# A nanobody against a bacterial NUDIX domain protein, mutation by mutation

The nanobody covered a patch of a bacterial NUDIX domain-containing protein made up of a β-strand, the loops around it and the ends of nearby helices. Every effect on binding described here is a forecast from computed structures, with nothing measured.

Target sequence: MSGKSAANSAADTSWESDGPRTHRVAVGAYIFREGRVLLVKRMNPPYTFAPPGGRLNVGEDPETGLRREVREETGLEIELLGLAHYWYGSMDGAKPELLCMNFLAESAEEDVRLSDEHSASVWASRADIESGTIQTLDEKGYGYRPEDILLAFDLYLQRQGVAR

Starting nanobody: EVQLQASGGGFVQPGGSLRLSCAASGSPISRYSIGWFRQAPGKEREFVSAIYSYGGGKSYYADSVKGRFTISRDNSKNTVYLQMNSLRAEDTATYYCAPLGWGSGGGYYYYWGQGTQVTVSS

Here is the predicted structure of the unmutated complex.
């Protein structure tokens, strides 16, 4: 029992005051369609491909926030299938750390309408990820690990009841 | 999960050379992109160099070390190396190696192990 807490509250009911806040939380979605996963190219550091997502608003549950972020960024409606994995860290080494929860999802729609926050999209196959042709890590090492994206493929297949 | 141990630091005169080692245990180093970082007293930790596990093992360098430092990987020894040539006083720092990318259990990136001290005396 030694987890770090950024809370520096004065009283039980004043955790929202001028004291330190808890960690920021973000959500992301591995959106699958026809054996491929959607990745979008970020316009802010790190300038890499990533699952669509963003930070949760205060009081917003993860599923509501994720559907909102995906709709805003891609125009897609998604079906959520459960949690895949999470990561903890800074977006670029200068920004405060956040916890990002990544979910498995599906879309019946293929047509992506990107917001200004992303410059490109790709429906990536497992082979595209394995080959390293899609850049998910920047030159300083920030971004999504290919092995976690491959894990998402494995988890998706397991939930769909197919052999891996 | 991979555990990394940096070693090979020491005292060296300006213009000299050192080779740092980042030895992996618990998992093959070939599965990870590895970065070297350094921190001098009173300064922020900074990126030095990286070698990726994908894309043919592409390497990257901070501008301050390009042409002087070379990163390499030897999978048979489960180790990543940083060859540091033409060392300067400003290279004095504690050097750390870490797996790159955002980790799903609080990556090594945020639980820095012991680094290895490099001191370049002018």
């Amino acid at each position: 029992m030694s987890g770090k807490s950024a809370a520096n509250s004065a009283a039980d009911t004043s955790w929202e005051s001028d004291g330190p806040r808890t960690h920021r939380v973000a959500v992301g979605a591995y959106i699958f369609r026809e054996g491929r996963v959607l990745l979008v190219k970020r316009m802010n550091p790190p300038y890499t491909f990533a699952p669509p997502g963003g930070r949760l608003n205060v009081g917003e549950d993860p599923e509501t926030g994720l559907r909102r972020e995906v709709r805003e960024e891609t125009g897609l409606e998604i079906e959520l299938l459960g949690l895949a994995h999470y990561w903890y860290g800074s977006m670029d080494g200068a920004k405060p750390e956040l916890l990002c929860m990544n979910f498995l999802a599906e879309s019946a729609e293929e047509d992506v309408r990107l917001s200004d926050e992303h410059s490109a999209s790709v429906w990536a196959s497992r082979a595209d990820i394995e080959s390293g042709t899609i850049q998910t890590l920047d030159e300083k090492g920030y971004g999504y690990r290919p092995e976690d994206i491959l894990l998402a493929f494995d988890l998706y297949l397991q939930r769909q009841g197919v052999a891996r | 999960e991979v555990q990394l141990q940096a070693s090979g630091g020491g005292f060296v005169q300006p213009g000299g050379s050192l080779r740092l080692s980042c030895a992996a245990s618990g998992s093959p180093i070939s599965r990870y992109s590895i970065g070297w970082f350094r921190q001098a007293p009173g300064k922020e930790r900074e990126f030095v160099s990286a070698i990726y596990s994908y894309g043919g093992g592409k390497s990257y360098y901070a501008d301050s070390v390009k042409g002087r430092f070379t990163i390499s990987r030897d999978n048979s020894k489960n180790t990543v190396y940083l060859q540091m040539n033409s060392l300067r006083a400003e290279d004095t720092a504690t050097y750390y190696c870490a797996p790159l990318g955002w980790g799903s259990g609080g990556g090594y990136y945020y639980y820095w192990g012991q680094g290895t001290q490099v001191t370049v005396s002018s």

Numbering runs sequentially along each chain, without an antibody scheme. At the start, CDR3 lay along the target's strand at Tyr86 to Tyr88, while CDR2 and the framework met the stretch from Leu137 to Pro146. Each mutant was made from the baseline, the best design up to that point, and compared with it. All mutations were in the nanobody.

## The CDR3 tip and the CDR2 turn

W102H underperformed the starting design in silico. The nanobody's Trp102 had rested against the target's Pro46, Trp87, Met91, Tyr142, Gly143 and Tyr144, hydrogen bonding to the backbones of Ser90 and Gly143. With histidine, no reliable binding pose emerged. Its smaller, more polar ring probably could not fill this largely hydrophobic site.

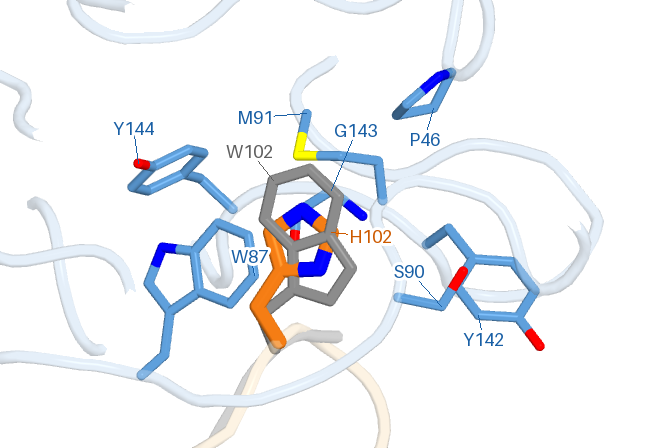
W102H among target Pro46, Trp87, Met91 and Tyr142 to Tyr144, with the old side chain gray, the new one orange and target residues blue. In every panel, a dashed line is a polar contact in that particular model; the text follows the consensus of the predictions, so the two can differ.

G55S left predicted binding essentially unchanged. Both glycine and serine only grazed the target's Ser131 and Gly132, so the added hydroxyl seemed to have little to do. The baseline stayed as it was.

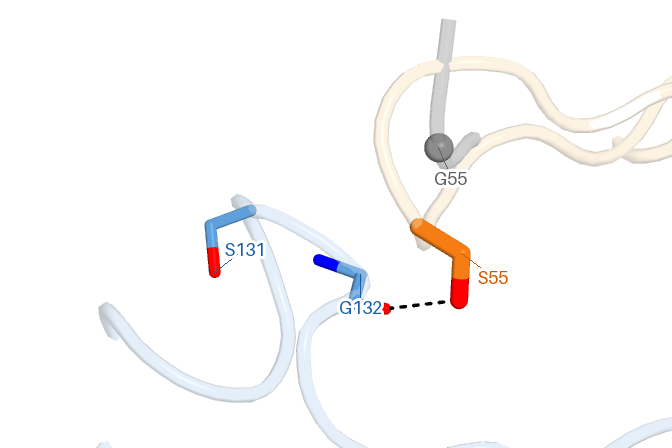
G55S beside target Ser131 and Gly132.

With W102G/S104Y, the modelled interface deteriorated and the binder's position became uncertain. The pair removed the tryptophan side chain and put a large ring where Ser104 had touched the target's Tyr86. Given the histidine result, losing tryptophan was the likelier cause, although the two mutations were not separated.

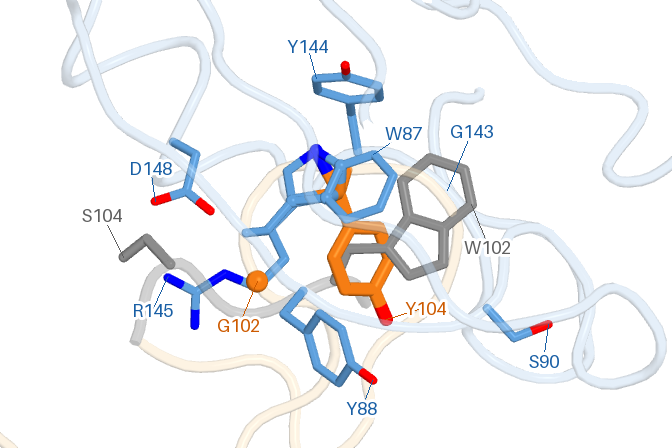
W102G/S104Y with target Trp87, Tyr88, Ser90 and Gly143 to Arg145.

Y54N improved predicted binding and became the baseline. Tyr54 had leaned only on the target's Pro146. Asparagine kept that contact, added one with Glu130 and hydrogen bonded to the backbone of Ile129. A short amide is well suited to the exposed backbone at a helix end, and it may have let CDR2 settle closer: in this baseline, the nanobody's Gly55 also made a backbone hydrogen bond with Glu130.

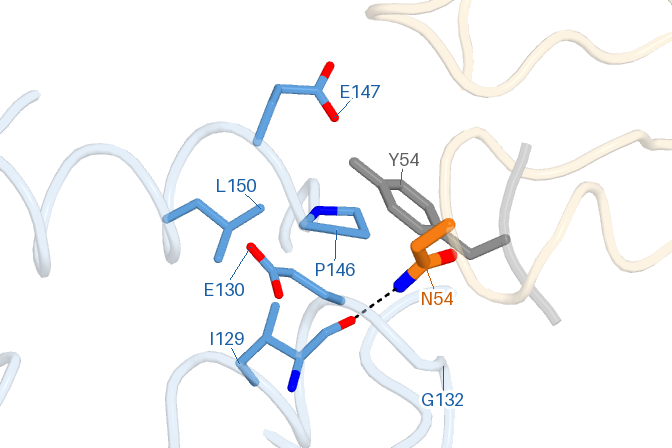
Y54N near target Ile129, Glu130 and Pro146.

## CDR3 between the strand and the Gly141 loop

G103R sharply reduced predicted binding. Gly103 had paired backbone to backbone with the target's Tyr88, but the mutant could not be placed with confidence. A long, positive side chain probably had little room here, particularly with the target's Arg145 nearby.

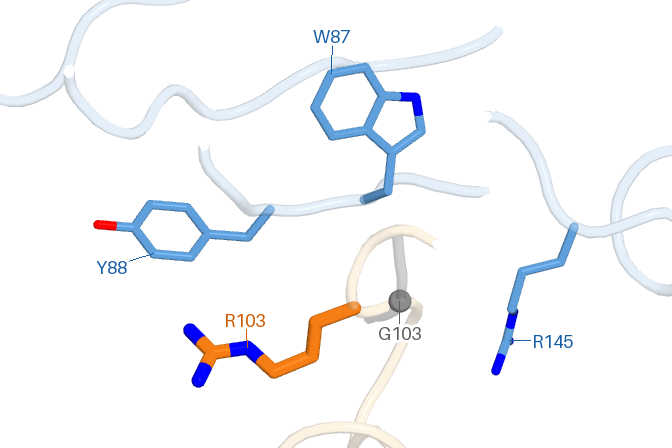
G103R next to target Trp87, Tyr88 and Arg145.

G101T/S104T underperformed by a wide margin in silico, also without a dependable pose. Gly101 had used its backbone to hydrogen bond with the target's Gly141 and Arg145, and Ser104 had contacted Tyr86. Threonine branches close to the backbone and could have disturbed this tight approach, though neither mutation was tested alone.

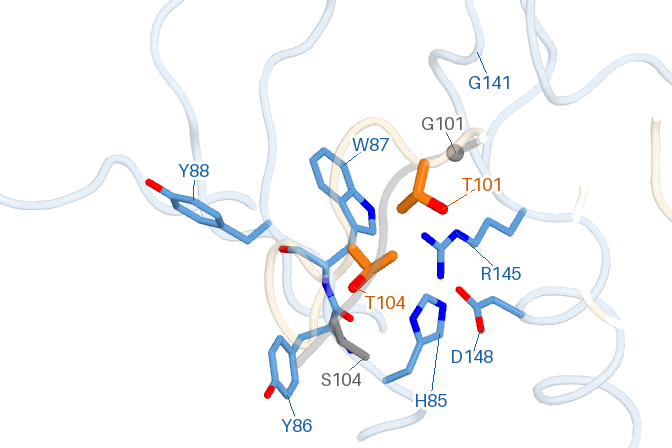
G101T/S104T laid onto the earlier design's pose, with target Tyr86 to Tyr88, Gly141 and Arg145.

Y108F outperformed the baseline in silico and replaced it. Tyr108 had sat against the target's Tyr142, whereas phenylalanine reached both Tyr142 and Gly141. The hydroxyl had made no hydrogen bond to the target, and removing it plausibly let the ring lie closer to the loop. Elsewhere, the nanobody's Tyr109 picked up a contact with Ser90, while its Tyr60 lost one with Glu139.

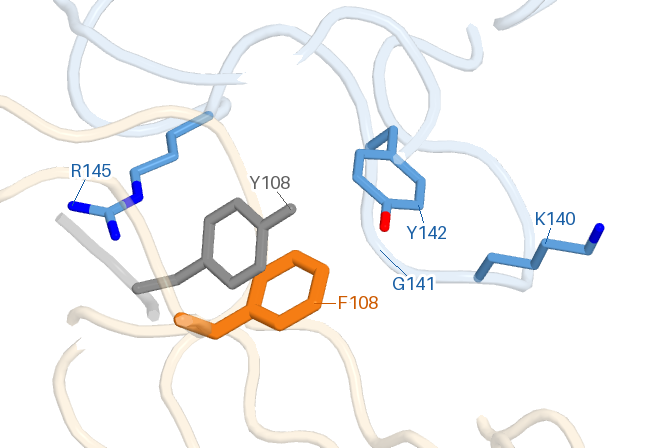
Y108F against target Lys140, Gly141, Tyr142 and Arg145.

## CDR2 and CDR3 together

Predicted binding was reduced by N54I/S104F. Ile54 still touched the target's Glu130 and Pro146, but its side chain could not hydrogen bond to Ile129. Phe104 simply took over serine's contact with Tyr86. The nanobody's Tyr52 also lost its bond to the Asp138 backbone, while new contacts appeared with Lys140, Leu137 and Arg145. The missing CDR2 hydrogen bonds may have outweighed these gains, but a cost from Phe104 could not be excluded.

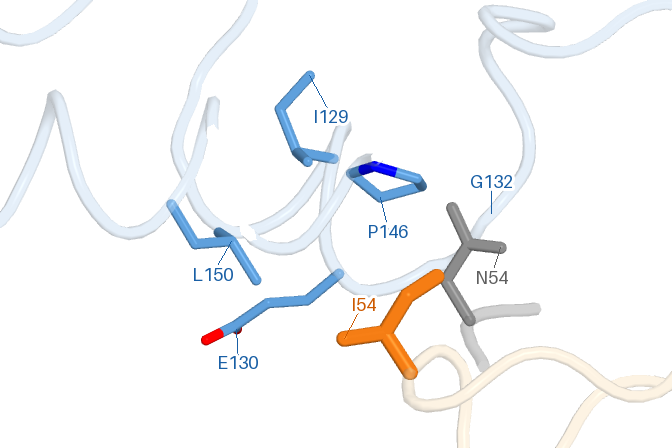
The N54I mutation of N54I/S104F, near target Ile129, Glu130 and Pro146.

The modelled interface deteriorated badly with G55T/G103F, leaving no trustworthy pose. Both glycines had made backbone hydrogen bonds, Gly55 with the target's Glu130 and Gly103 with Tyr88. Added bulk could have obstructed either one, and the arginine result had already suggested that position 103 was cramped.

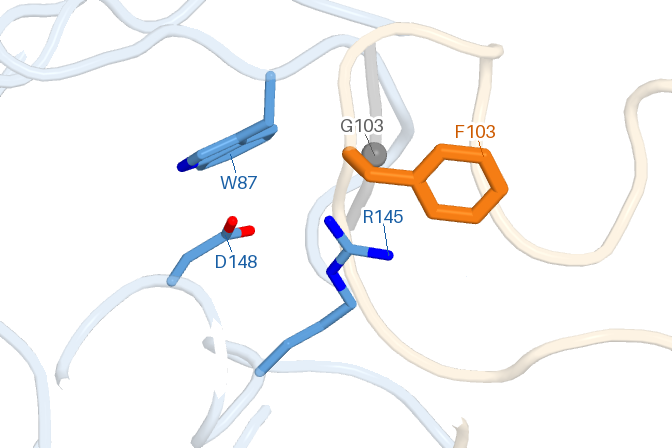
The G103F mutation of G55T/G103F, with target Trp87, Arg145 and Asp148.

S53N/G107Y greatly reduced predicted binding, and the complex had no well-defined arrangement. Ser53 had only brushed the target's Pro146 and Glu147, and Gly107 had made similarly faint contact with Tyr88 and Arg145. Such marginal contacts did not explain the loss. Crowding or a change in loop shape was possible at either position.

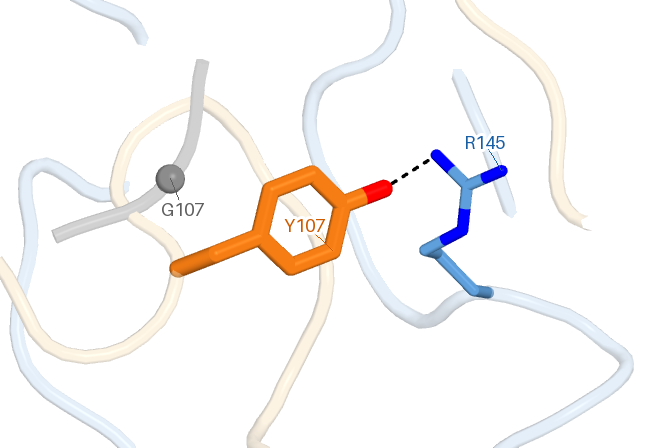
The G107Y mutation of S53N/G107Y, beside target Arg145.

With Y52H/S104P the modelled interface improved, and both mutations entered the baseline. His52 preserved tyrosine's packing against the target's Leu137 and its bond to the Asp138 backbone, giving up the bond to the Leu137 backbone. Pro104 contacted Tyr86 as serine had. The nanobody's Tyr110 gained a contact with Glu97, and its Tyr60 replaced Phe47 against Glu139. Proline may have stiffened CDR3 in a useful shape, but the gain could not be assigned to either mutation.

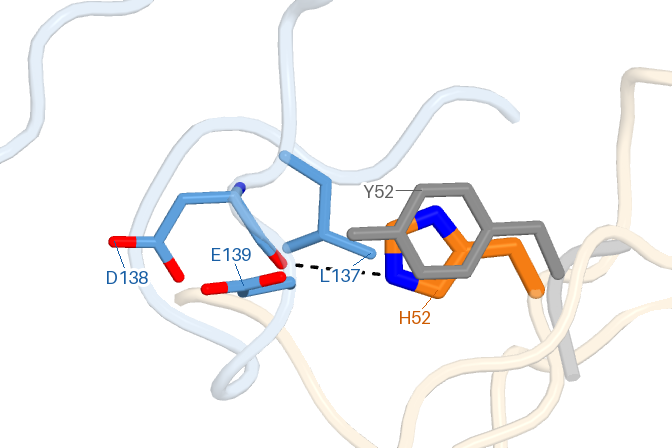
The Y52H mutation of Y52H/S104P, with target Leu137, Asp138 and Glu139.

## CDR3 near Ser90 and Arg145

G107N performed about as well as the baseline in silico and was not kept. Where glycine now had no steady contact, asparagine met the target's Gly89 and Ser90 and hydrogen bonded to the Ser90 backbone. However, the nanobody's Trp102 switched its bond from Ser90 to Met91, and its Leu100 and Gly101 lost their bonds to Arg145. Gains and losses apparently cancelled.

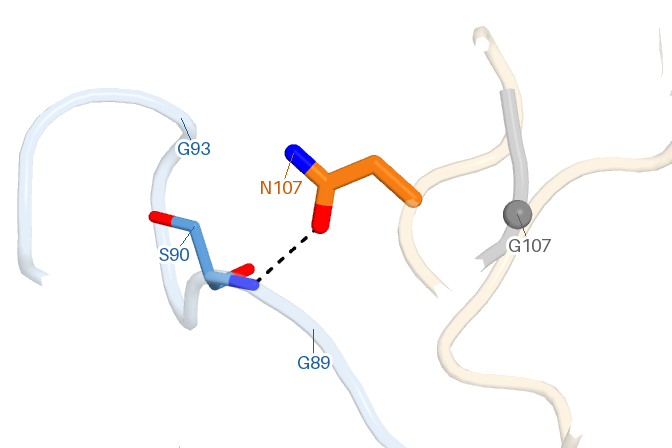
G107N beside target Gly89, Ser90 and Gly93.

G103R/G107N heavily underperformed in silico. Arg103 retained the backbone bond with the target's Tyr88, but pressed against Arg145, bringing two positive charges together. Asn107 again bonded to Ser90, the bonds from Leu100 and Gly101 to Arg145 again disappeared, and the nanobody's Tyr109 left Tyr142. Since G107N alone had been neutral, the arginine was the likely culprit, through bulk as well as repulsion.

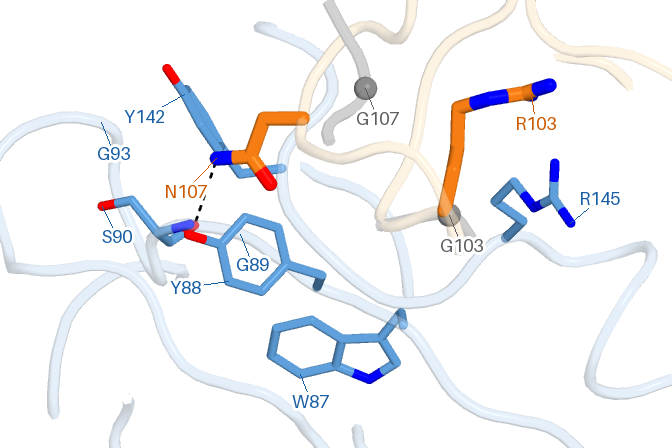
G103R/G107N with target Tyr88, Gly89, Ser90, Tyr142 and Arg145.

## CDR1 and CDR2 along the helices

For G55N, predicted binding fell steeply. Gly55's backbone bond with the target's Glu130 was lost, and asparagine only skimmed Ser131 and Gly132. The neighbouring Asn54 shifted from Glu130 and Pro146 toward Gly132. Serine had been tolerated at position 55, but it was smaller and was tried before that backbone bond existed. Glycine probably mattered more once the turn sat against Glu130.

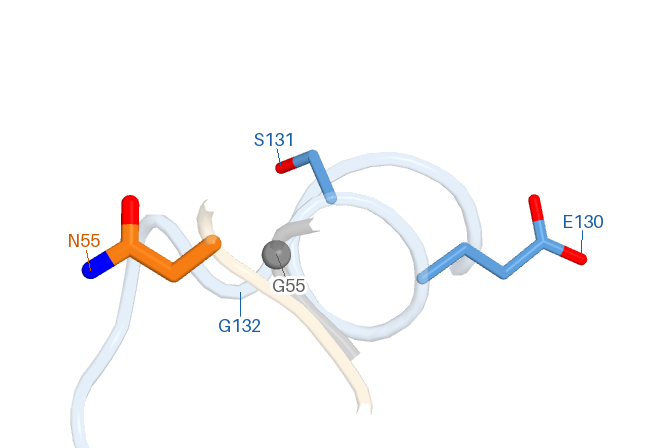
G55N near target Glu130, Ser131 and Gly132.

Y32N made no clear difference to predicted binding, so the baseline stood. Either residue at this CDR1 position made only glancing contact with the target's Glu147. The nanobody's Ser53 gained a hydrogen bond to Glu147, while its Leu100 and Gly101 lost theirs to Arg145, apparently another even trade.

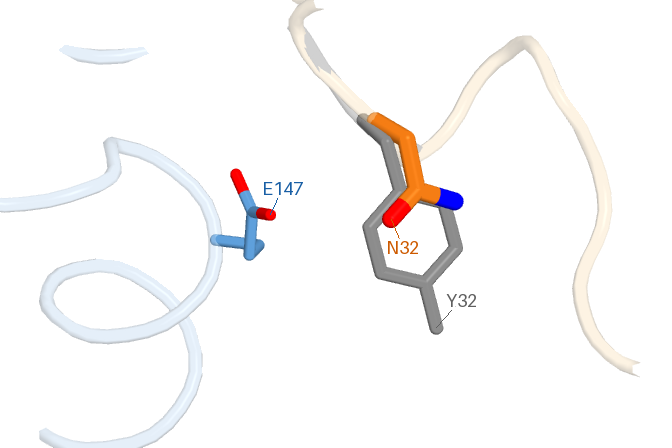
Y32N beside target Glu147.

Under N54Y, the modelled interface deteriorated severely. Asparagine's contacts with the target's Ile129, Glu130 and Pro146 gave way to tyrosine lying against Gly132, Gln135 and Leu137, with hydrogen bonds to the latter two. The nanobody's His52 moved from Leu137 to Glu139 and its Tyr32 met Glu147, while the bonds from Gly55 to Glu130 and from Leu100 to Arg145 broke. The large ring seemed to displace CDR2, and its new contacts did not compensate. This agreed with the earlier gain from the opposite mutation.

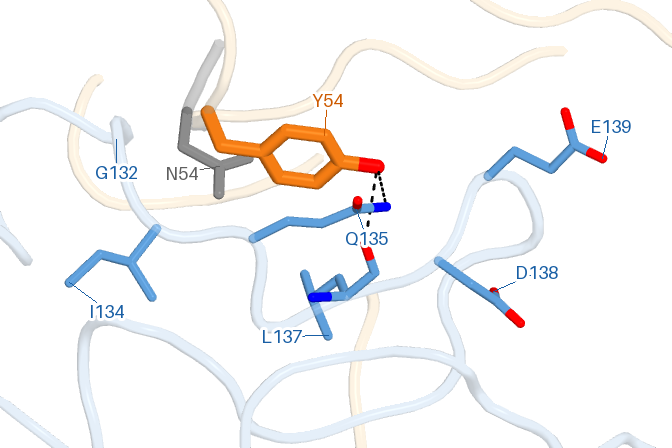
N54Y with the old binder laid onto the new pose, near target Gly132, Gln135 and Leu137 to Glu139.

## The interface as a whole

The best design carried Y52H/Y54N/S104P/Y108F. It far outperformed the starting nanobody in silico, and its interface was modelled with confidence.

Final nanobody: EVQLQASGGGFVQPGGSLRLSCAASGSPISRYSIGWFRQAPGKEREFVSAIHSNGGGKSYYADSVKGRFTISRDNSKNTVYLQMNSLRAEDTATYYCAPLGWGPGGGFYYYWGQGTQVTVSS

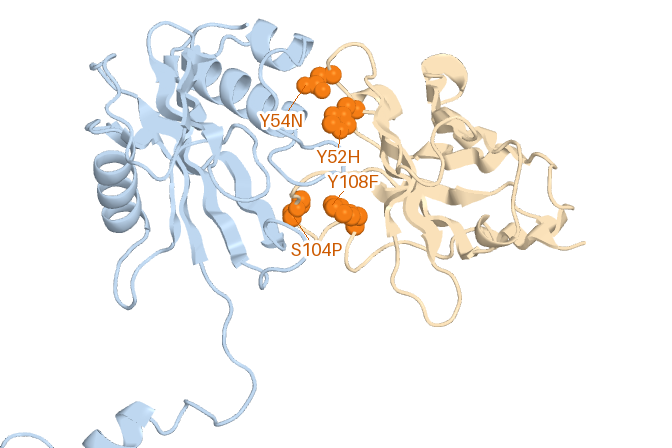
The final complex, with the target pale blue, the nanobody pale orange and side chains that differ from the start shown as orange spheres.

The predictions favored a CDR3 anchored by tryptophan at 102, in the site lined by the target's Trp87, Met91 and Tyr142 to Tyr144. Glycines on either side bonded through their backbones to Gly141 and Tyr88, with the case for glycine firmer at 103 than at 101. Phenylalanine was preferred to tyrosine at 108, against Gly141 and Tyr142. In CDR2, the models favored asparagine at 54 to bond with the Ile129 backbone, followed by glycine at 55 to meet Glu130. Histidine at 52 and proline at 104 were supported only as a pair.

The changes to avoid, by these predictions, were a smaller residue at 102, bulk or positive charge at 103 beside the target's Arg145, tyrosine at 54, and asparagine at 55. Extra hydrogen bonds brought no predicted benefit when they came at the expense of existing ones.